Researcher: One loop lysine stands out on our target, a bacterial DUF3168 domain-containing protein: the starting antibody Fv surrounds it with acidic residues and a phenylalanine.

Target sequence: MVNSIKQAIADKLVELYPLSTVYDENVPQNFKMPSFLISLINQDYEKRINQKYKSCVSFNIDYFSGQSTAKINLDCLNVQLDLFRAFDLIGSYRVLNKQAKITDKVLHFTFDINYSEMIPETGIVMKSQTTNTKL

Starting Fv: VH: QITLKESGPTLVKPTQTLTLTCTFSGFSESLDDIFESWIRQPPGKALEWLALINDDGRTANNPSLKSRLTVTKDTSKNQVVLTMTNMDPVDTATYYCARSTQQAFFDYWGQGTLVTVSS VL: DIQMTQSPSSLSTSVGDRVTITCRASQGIRFYLAWYQQKPGKAPKLLIYEADELASGVASRFSGSGSGTDFTFTISSLQPEDVATYFCQQIIAGSLTFGQGTKLEIK

Predicted structure:
Amino acid sequence: MVNSIKQAIADKLVELYPLSTVYDENVPQNFKMPSFLISLINQDYEKRINQKYKSCVSFNIDYFSGQSTAKINLDCLNVQLDLFRAFDLIGSYRVLNKQAKITDKVLHFTFDINYSEMIPETGIVMKSQTTNTKL
Amino acid sequence: QITLKESGPTLVKPTQTLTLTCTFSGFSESLDDIFESWIRQPPGKALEWLALINDDGRTANNPSLKSRLTVTKDTSKNQVVLTMTNMDPVDTATYYCARSTQQAFFDYWGQGTLVTVSS
Amino acid sequence: DIQMTQSPSSLSTSVGDRVTITCRASQGIRFYLAWYQQKPGKAPKLLIYEADELASGVASRFSGSGSGTDFTFTISSLQPEDVATYFCQQIIAGSLTFGQGTKLEIK
């Protein structure tokens, strides 16, 4: 489930950076730094055999440095390296296709997660997946 | 006007549990927006970081002590609480609470409270 | 698990002198280092963060430099009110450790 994966991403970020705020999809008006913003980029979702579903989800993590202006880009490079080294597994999920770019003093770190799930035939699951609320 | 104040017992017996409270005042922010750490200093020795509670209530503990430490928030009282189990005379120290801001490590400190662990 | 070693452990010098204190990390900590001043019976006060950035309201005679493993704290001209113990502190990947301190006195 996408929400459980987002929670696992957030938990890992807090473990690595206990002094950083972690936002999920939306930032408040009182935006804090240093901070991470987790957002879903894309999801592919398909039904397989025996009520098994497979999904590839792509996530973006934006990092906003709280360092002084002279140190922001260097801090972003340091965080980029830390994320590349630490993001092999998120909970039990393998992280794939890690990429990073620093643009306008913001680190953008993207990756993919593949997962499978077994869902009973009730017709509820696809509506739940496609109607994800503002988390 | 921004202050942090530690409160709790000044004398604890070995094996007892220490409970210390940090009370925040003069802050415009909610306690849900504040990172807080507990730091101790044994007499004549270096400062030692104990634990952190972040703005969303998640915690990080010093690995050498982490089984002994619990940090919680009580936002209705503007308080952060440290609990440390199985106290020993080597835990005798001044205990500080401290806040971090964006560009500082620990920019606001309480005055500290000396906790003595003895029979 | 990163050890911070300060040198010297104590220092006695004259008003107006330049003071230099060093801090060495057991492994690279990039620029994530702060310096604190602690007067007897008082809580520490932040002086320098990010190795070389002066904290708000701190006198310009204080400065810091260094990166990686070797860091330097300097008082350009010692004043009587600078008598204190000085600590370095690192924070990297959730690790927070302090140096053992340098006690500064006036002759």

Modeller: All structures and binding effects here are model predictions, untested by any assay. HC and LC mark the antibody's heavy and light chains, and unmarked residues, like that lysine, Lys71, are the target's. Numbering is sequential along each chain.

Researcher: The first step pairs HC N54I with LC A93I. HC Asn54 grazes Val14 and Pro18, and LC Ala93 grazes Leu16. What happens?

Modeller: It ranks far worse than the start, which remains the parent sequence. The model cannot place the variant reliably, and such faint original contacts don't explain why.

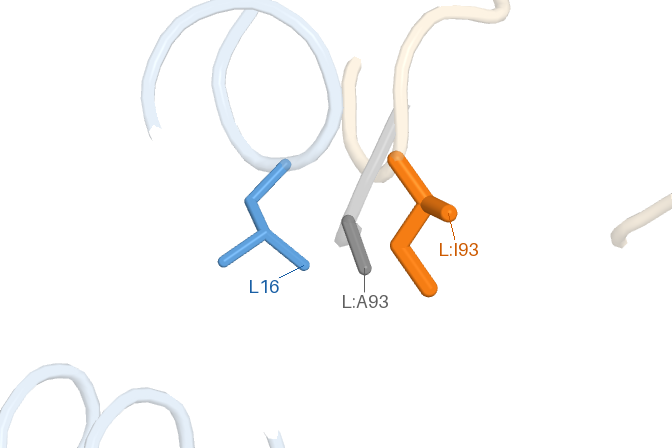
LC A93I near Leu16, with the old side chain gray, the new one orange and target residues blue. Throughout, dashed lines are the polar contacts of just the one model drawn; the text goes by what most predictions agree on, which may be fewer bonds.

Researcher: What about HC R58S with LC Y32R? HC Arg58 rests on Val14, while LC Tyr32 lies against Asp75 and Asn78, hydrogen-bonding to both.

Modeller: The pair scores far below the parent sequence, with no dependable pose. Losing the tyrosine's contacts may matter, but either substitution could be responsible.

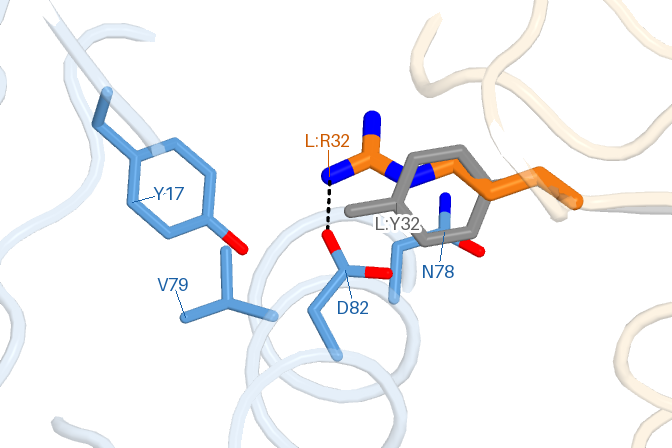
LC Y32R with Tyr17, Asn78, Val79 and Asp82, the old binder overlaid on the new pose.

Researcher: And HC D33N with HC A104M? HC Asp33 leans on Lys32 and forms a salt bridge with it; HC Ala104 has no lasting contact.

Modeller: This design is far more likely to bind, by the model, and becomes the parent sequence. In a shifted pose, HC Asn33 still touches Lys32 and hydrogen-bonds to Thr21 and the backbones of Met33 and Pro34, while HC Met104 covers Leu19. These polar and hydrophobic gains probably outweigh losses such as HC Asp55's bond to Thr21, though neither substitution can be credited alone.

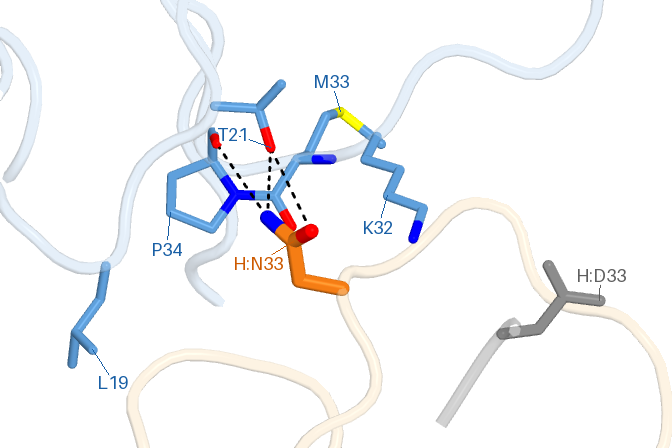
HC D33N with Thr21, Lys32, Met33 and Pro34, the old binder overlaid on the new pose.

Researcher: HC Gln102 now contacts Gly66, and LC Gly94 skims Pro18 and Leu19. How does HC Q102R with LC G94L fare?

Modeller: It ranks worse. HC Arg102 reaches Lys32, Met33 and Pro34, while LC Leu94 only brushes Pro18. Repulsion between the arginine and Lys32 may contribute, as may looser packing at LC Tyr32.

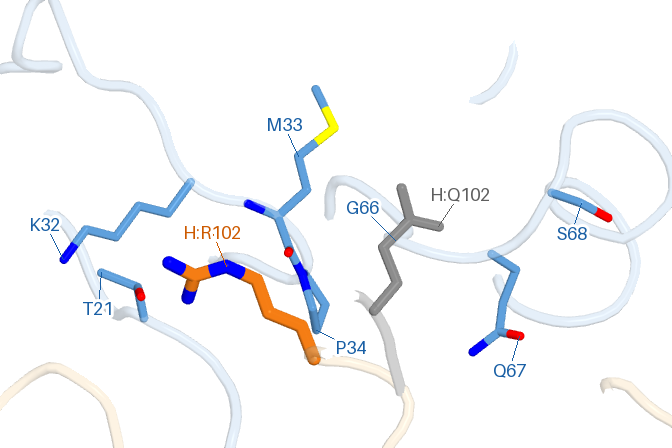
HC Q102R with Lys32, Met33, Pro34 and Gly66.

Researcher: Take HC D32L with HC N33Y. HC Asp32 hardly reaches Met33, whereas HC Asn33 bonds to Thr21, Met33 and Pro34.

Modeller: Binding is far less likely, by the model, and the placement is uncertain. A bulky ring may not fit where asparagine makes its hydrogen bonds, although the leucine could also contribute.

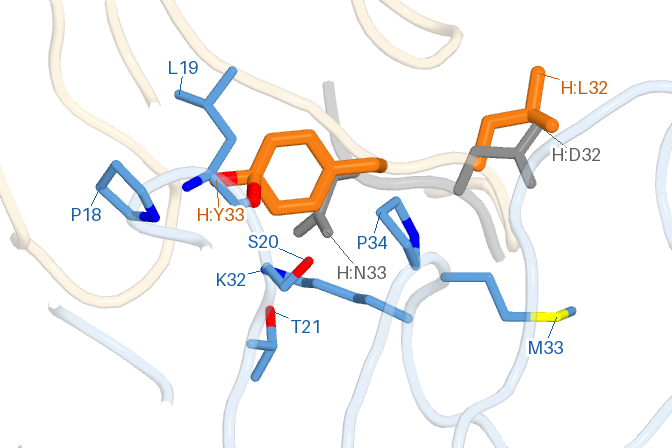
HC N33Y and HC D32L with Thr21, Lys32, Met33 and Pro34.

Researcher: What of LC F31Q with LC A93F? LC Phe31 nestles among Gln67, Lys71, Leu74 and Asp75; LC Ala93 skims Leu16 and Pro18.

Modeller: That ranks far worse, without a trustworthy pose. Glutamine may fail to replace the ring's broad packing surface, or the new phenylalanine may crowd the edge.

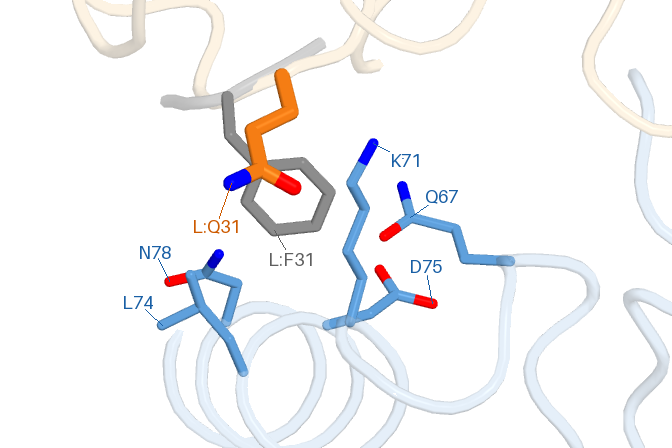
LC F31Q with Gln67, Lys71, Leu74 and Asp75.

Researcher: And LC Y32F alone? The tyrosine touches Gln67 and Asp75 and hydrogen-bonds to Asp75 and Asn78.

Modeller: It scores far below the parent sequence, and no reliable complex emerges. Only the hydroxyl is removed, suggesting that its bonds to the target helix anchor the LC.

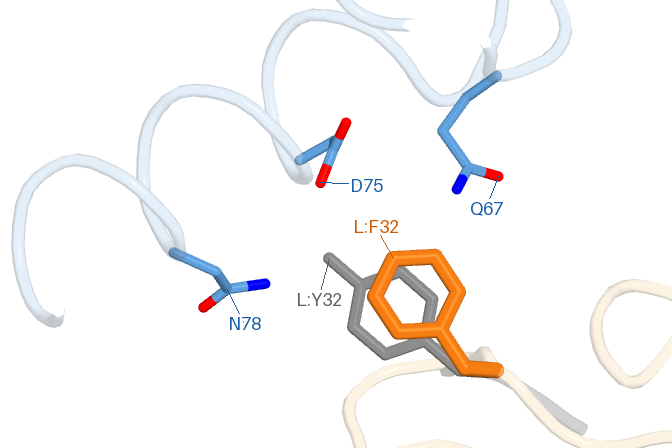
LC Y32F with Gln67, Asp75 and Asn78.

Researcher: HC D32Y replaces the aspartate that just brushes Met33. What follows?

Modeller: It ranks better and becomes the parent sequence. HC Tyr32 lies against Met33 and Gly66, plausibly covering surface that a short, charged side chain suits poorly. Elsewhere, HC Asn54 bonds to Leu19's backbone, HC Asp56 bonds to Thr21 and HC Arg58 meets Leu19, while HC Asn33 leaves Lys32 and LC Ile91 leaves Leu19.

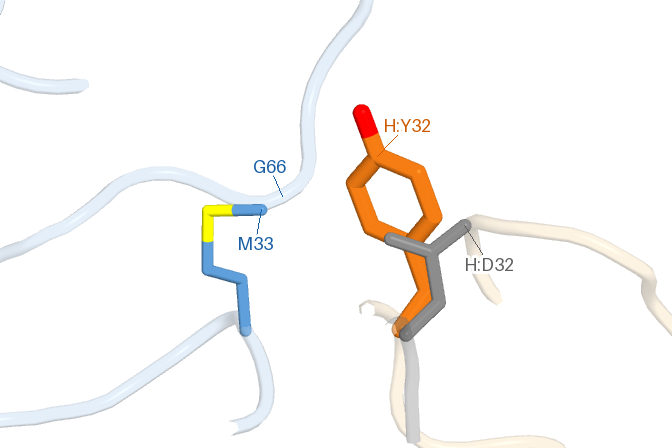
HC D32Y with Met33 and Gly66.

Researcher: How about HC D55E with HC Q102R? HC Asp55 forms a salt bridge with Lys32, and HC Gln102 now bonds to the backbones of Gly66 and Gln67.

Modeller: By the model, this variant is far less likely to bind. Its pose is unresolved; disturbing either polar contact could be the cause.

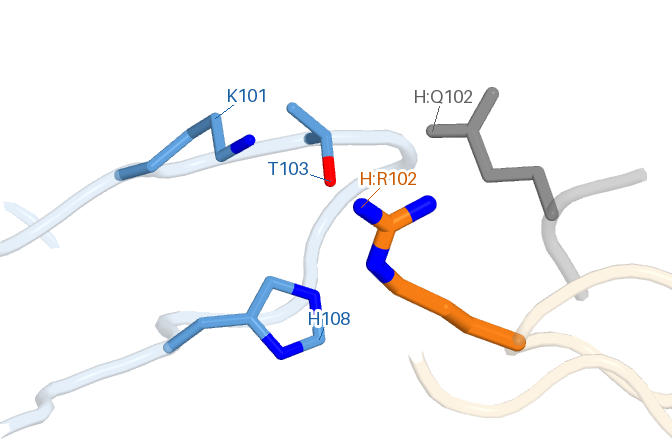
HC Q102R with Lys101, Thr103 and His108, the old binder overlaid on the new pose.

Researcher: And HC D55E by itself, lengthening Lys32's partner?

Modeller: It ranks far worse. The salt bridge survives, but HC Asn54 and HC Arg58 lose Leu19, and HC Asp56 loses Thr21. Despite new contacts elsewhere, the extra methylene seems to unsettle this loop's fit.

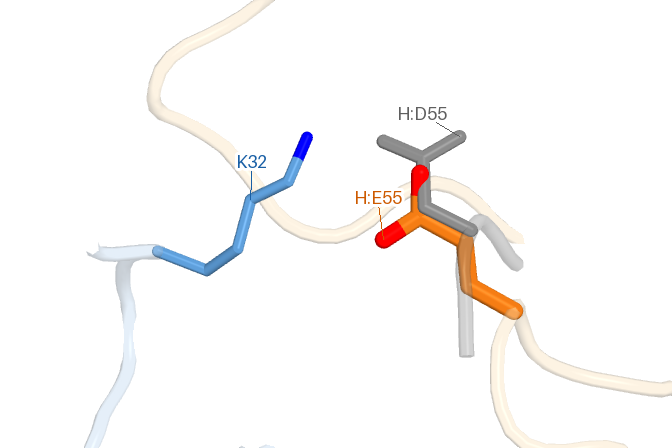
HC D55E with Lys32.

Researcher: HC Gln103 bonds to Gly66's backbone and rests against Gln67. What does HC Q103S do?

Modeller: It scores about level, so the parent sequence stays. Serine hydrogen-bonds to Gln67, apparently trading one polar contact for another.

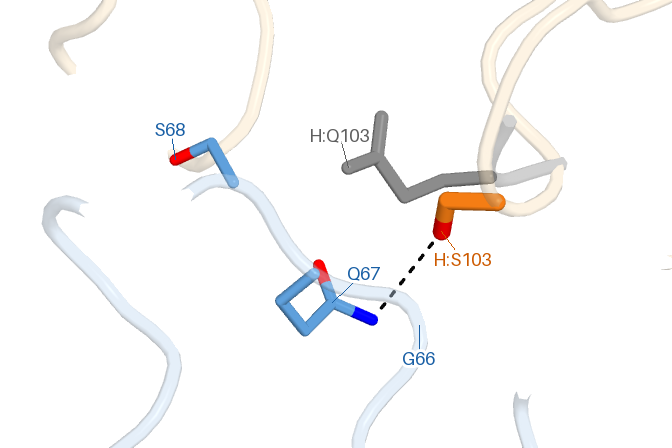
HC Q103S with Gly66, Gln67 and Ser68.

Researcher: LC E53D shortens a glutamate that forms a salt bridge with Lys71. How does that rank?

Modeller: Far worse, with no convincing placement. The charge is unchanged, so aspartate may simply lack the reach.

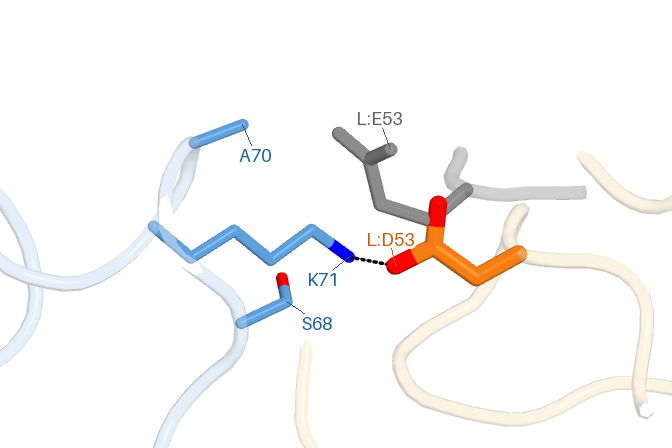
LC E53D with Ser68, Ala70 and Lys71.

Researcher: This step combines HC Q102R and LC I92R. The glutamine bonds to the Gly66 and Gln67 backbones; the isoleucine has no consistent partner.

Modeller: It scores below the parent sequence. LC Arg92 gains a salt bridge to Asp82, but HC Arg102 merely rests against Gly66 and Gln67. Arginine's bulk or charge may suit that spot poorly, though its effect isn't isolated.

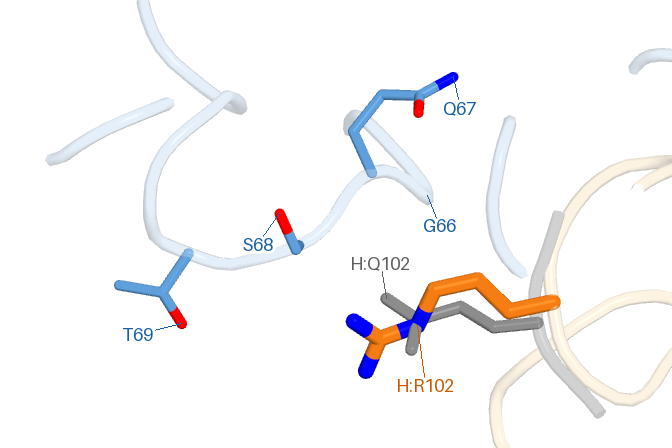
HC Q102R with Gly66, Gln67, Ser68 and Thr69.

Researcher: What if HC D55Y replaces the aspartate paired with Lys32?

Modeller: The model finds binding far less likely and settles on no clear pose. Tyrosine removes the charge and adds bulk where even glutamate seems too large.

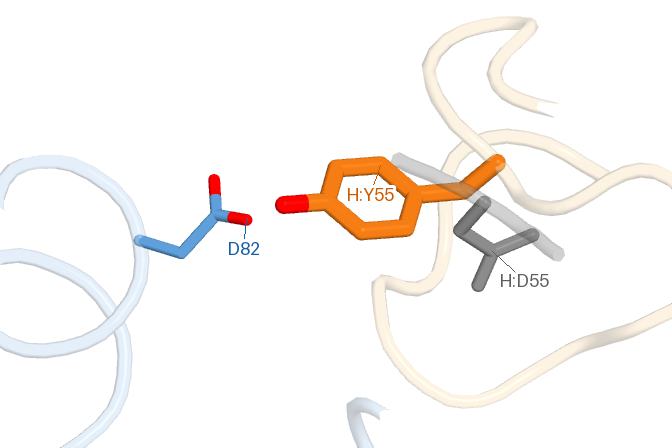
HC D55Y with Asp82, the old binder overlaid on the new pose.

Researcher: And HC D55E with LC G94L? The aspartate pairs with Lys32, and the glycine grazes Leu19.

Modeller: The combination ranks worse. HC Glu55 keeps the bridge, while its neighbours again lose their Leu19 and Thr21 contacts. LC Leu94 settles against Pro18, which may explain why the drop is smaller than with HC D55E alone.

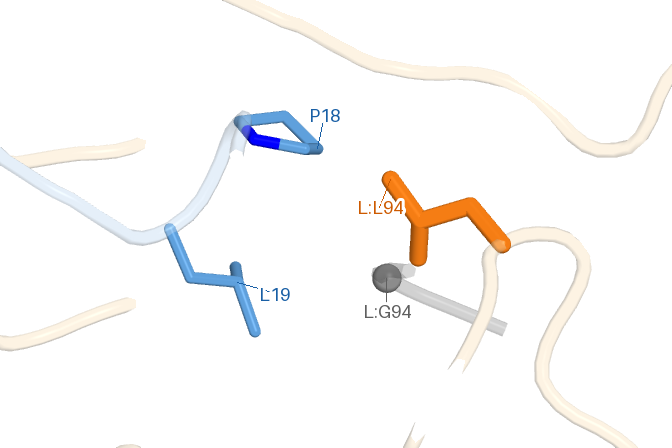
LC G94L with Pro18 and Leu19.

Researcher: Consider HC Q102N with LC Y49T. The glutamine holds the Gly66 and Gln67 backbones, and the framework tyrosine brushes Ser68.

Modeller: It ranks about the same, and the parent sequence is kept. HC Asn102 only skims Gly66 and Gln67, and LC Thr49 makes no steady contact, so those backbone bonds look dispensable.

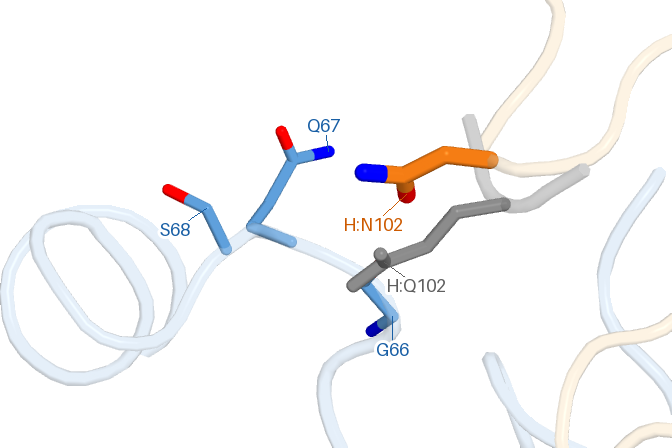
HC Q102N with Gly66, Gln67 and Ser68.

Researcher: What about HC Q103Y, replacing the glutamine that bonds to Gly66 and touches Gln67?

Modeller: It is about as likely to bind, by the model, and isn't carried forward. The ring lies along Gln67 and Ser68, perhaps offsetting the lost bond and the Leu19 contacts that HC Asn54 and HC Arg58 give up.

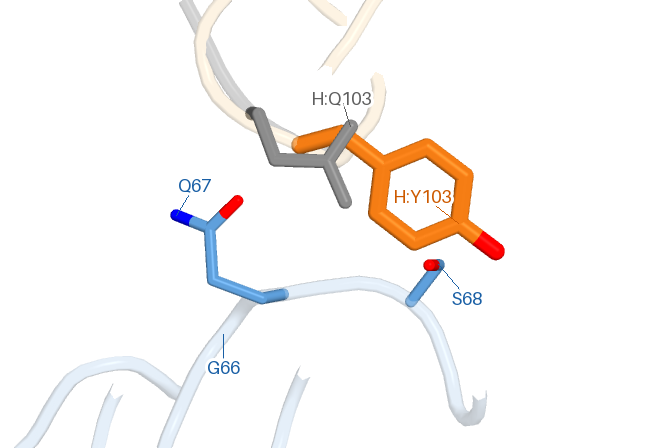
HC Q103Y with Gly66, Gln67 and Ser68.

Researcher: Which design is best overall?

Modeller: The one carrying HC D32Y, HC D33N and HC A104M. It ranks far better than the start, with a confidently predicted interface.

Final sequence: VH: QITLKESGPTLVKPTQTLTLTCTFSGFSESLYNIFESWIRQPPGKALEWLALINDDGRTANNPSLKSRLTVTKDTSKNQVVLTMTNMDPVDTATYYCARSTQQMFFDYWGQGTLVTVSS VL: DIQMTQSPSSLSTSVGDRVTITCRASQGIRFYLAWYQQKPGKAPKLLIYEADELASGVASRFSGSGSGTDFTFTISSLQPEDVATYFCQQIIAGSLTFGQGTKLEIK

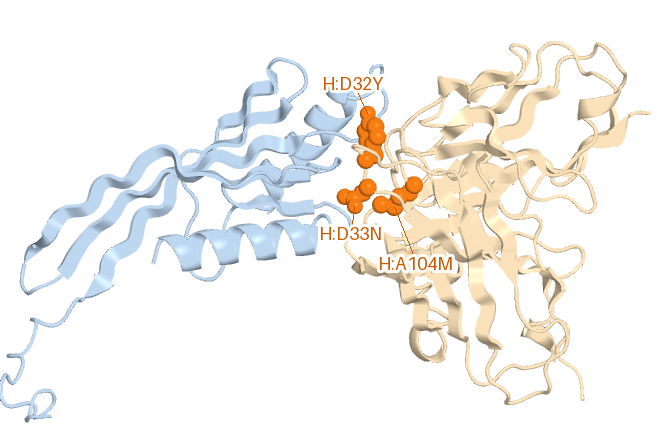
The final complex, with the target pale blue, the binder pale orange and side chains differing from the start as orange spheres.

Researcher: So what does this target want from a binder?

Modeller: On the HC, the predictions favor Tyr32 against the target's Met33 and Gly66. They also favor the pairing of a compact hydrogen-bonder, HC Asn33, at Thr21 and Met33, with hydrophobic HC Met104, which joins HC Phe35 and HC Leu52 around Leu19. Lys32 is best met by a short acid, HC Asp55.

They favor keeping aromatic LC Phe31 against Lys71 and Leu74, the LC Tyr32 hydroxyl at Asp75 and Asn78, and acids around Lys71, including the full reach of LC Glu53. LC Arg30 also pairs with Asp82, though no step probes it.

HC position 103 tolerates serine or tyrosine, and HC position 102 appears to accept asparagine, but every pair with arginine there scores below its parent sequence. Above all, the predictions favor leaving the polar anchors intact: avoid enlarging HC Asp55, shortening LC Glu53 or removing the hydroxyl of LC Tyr32.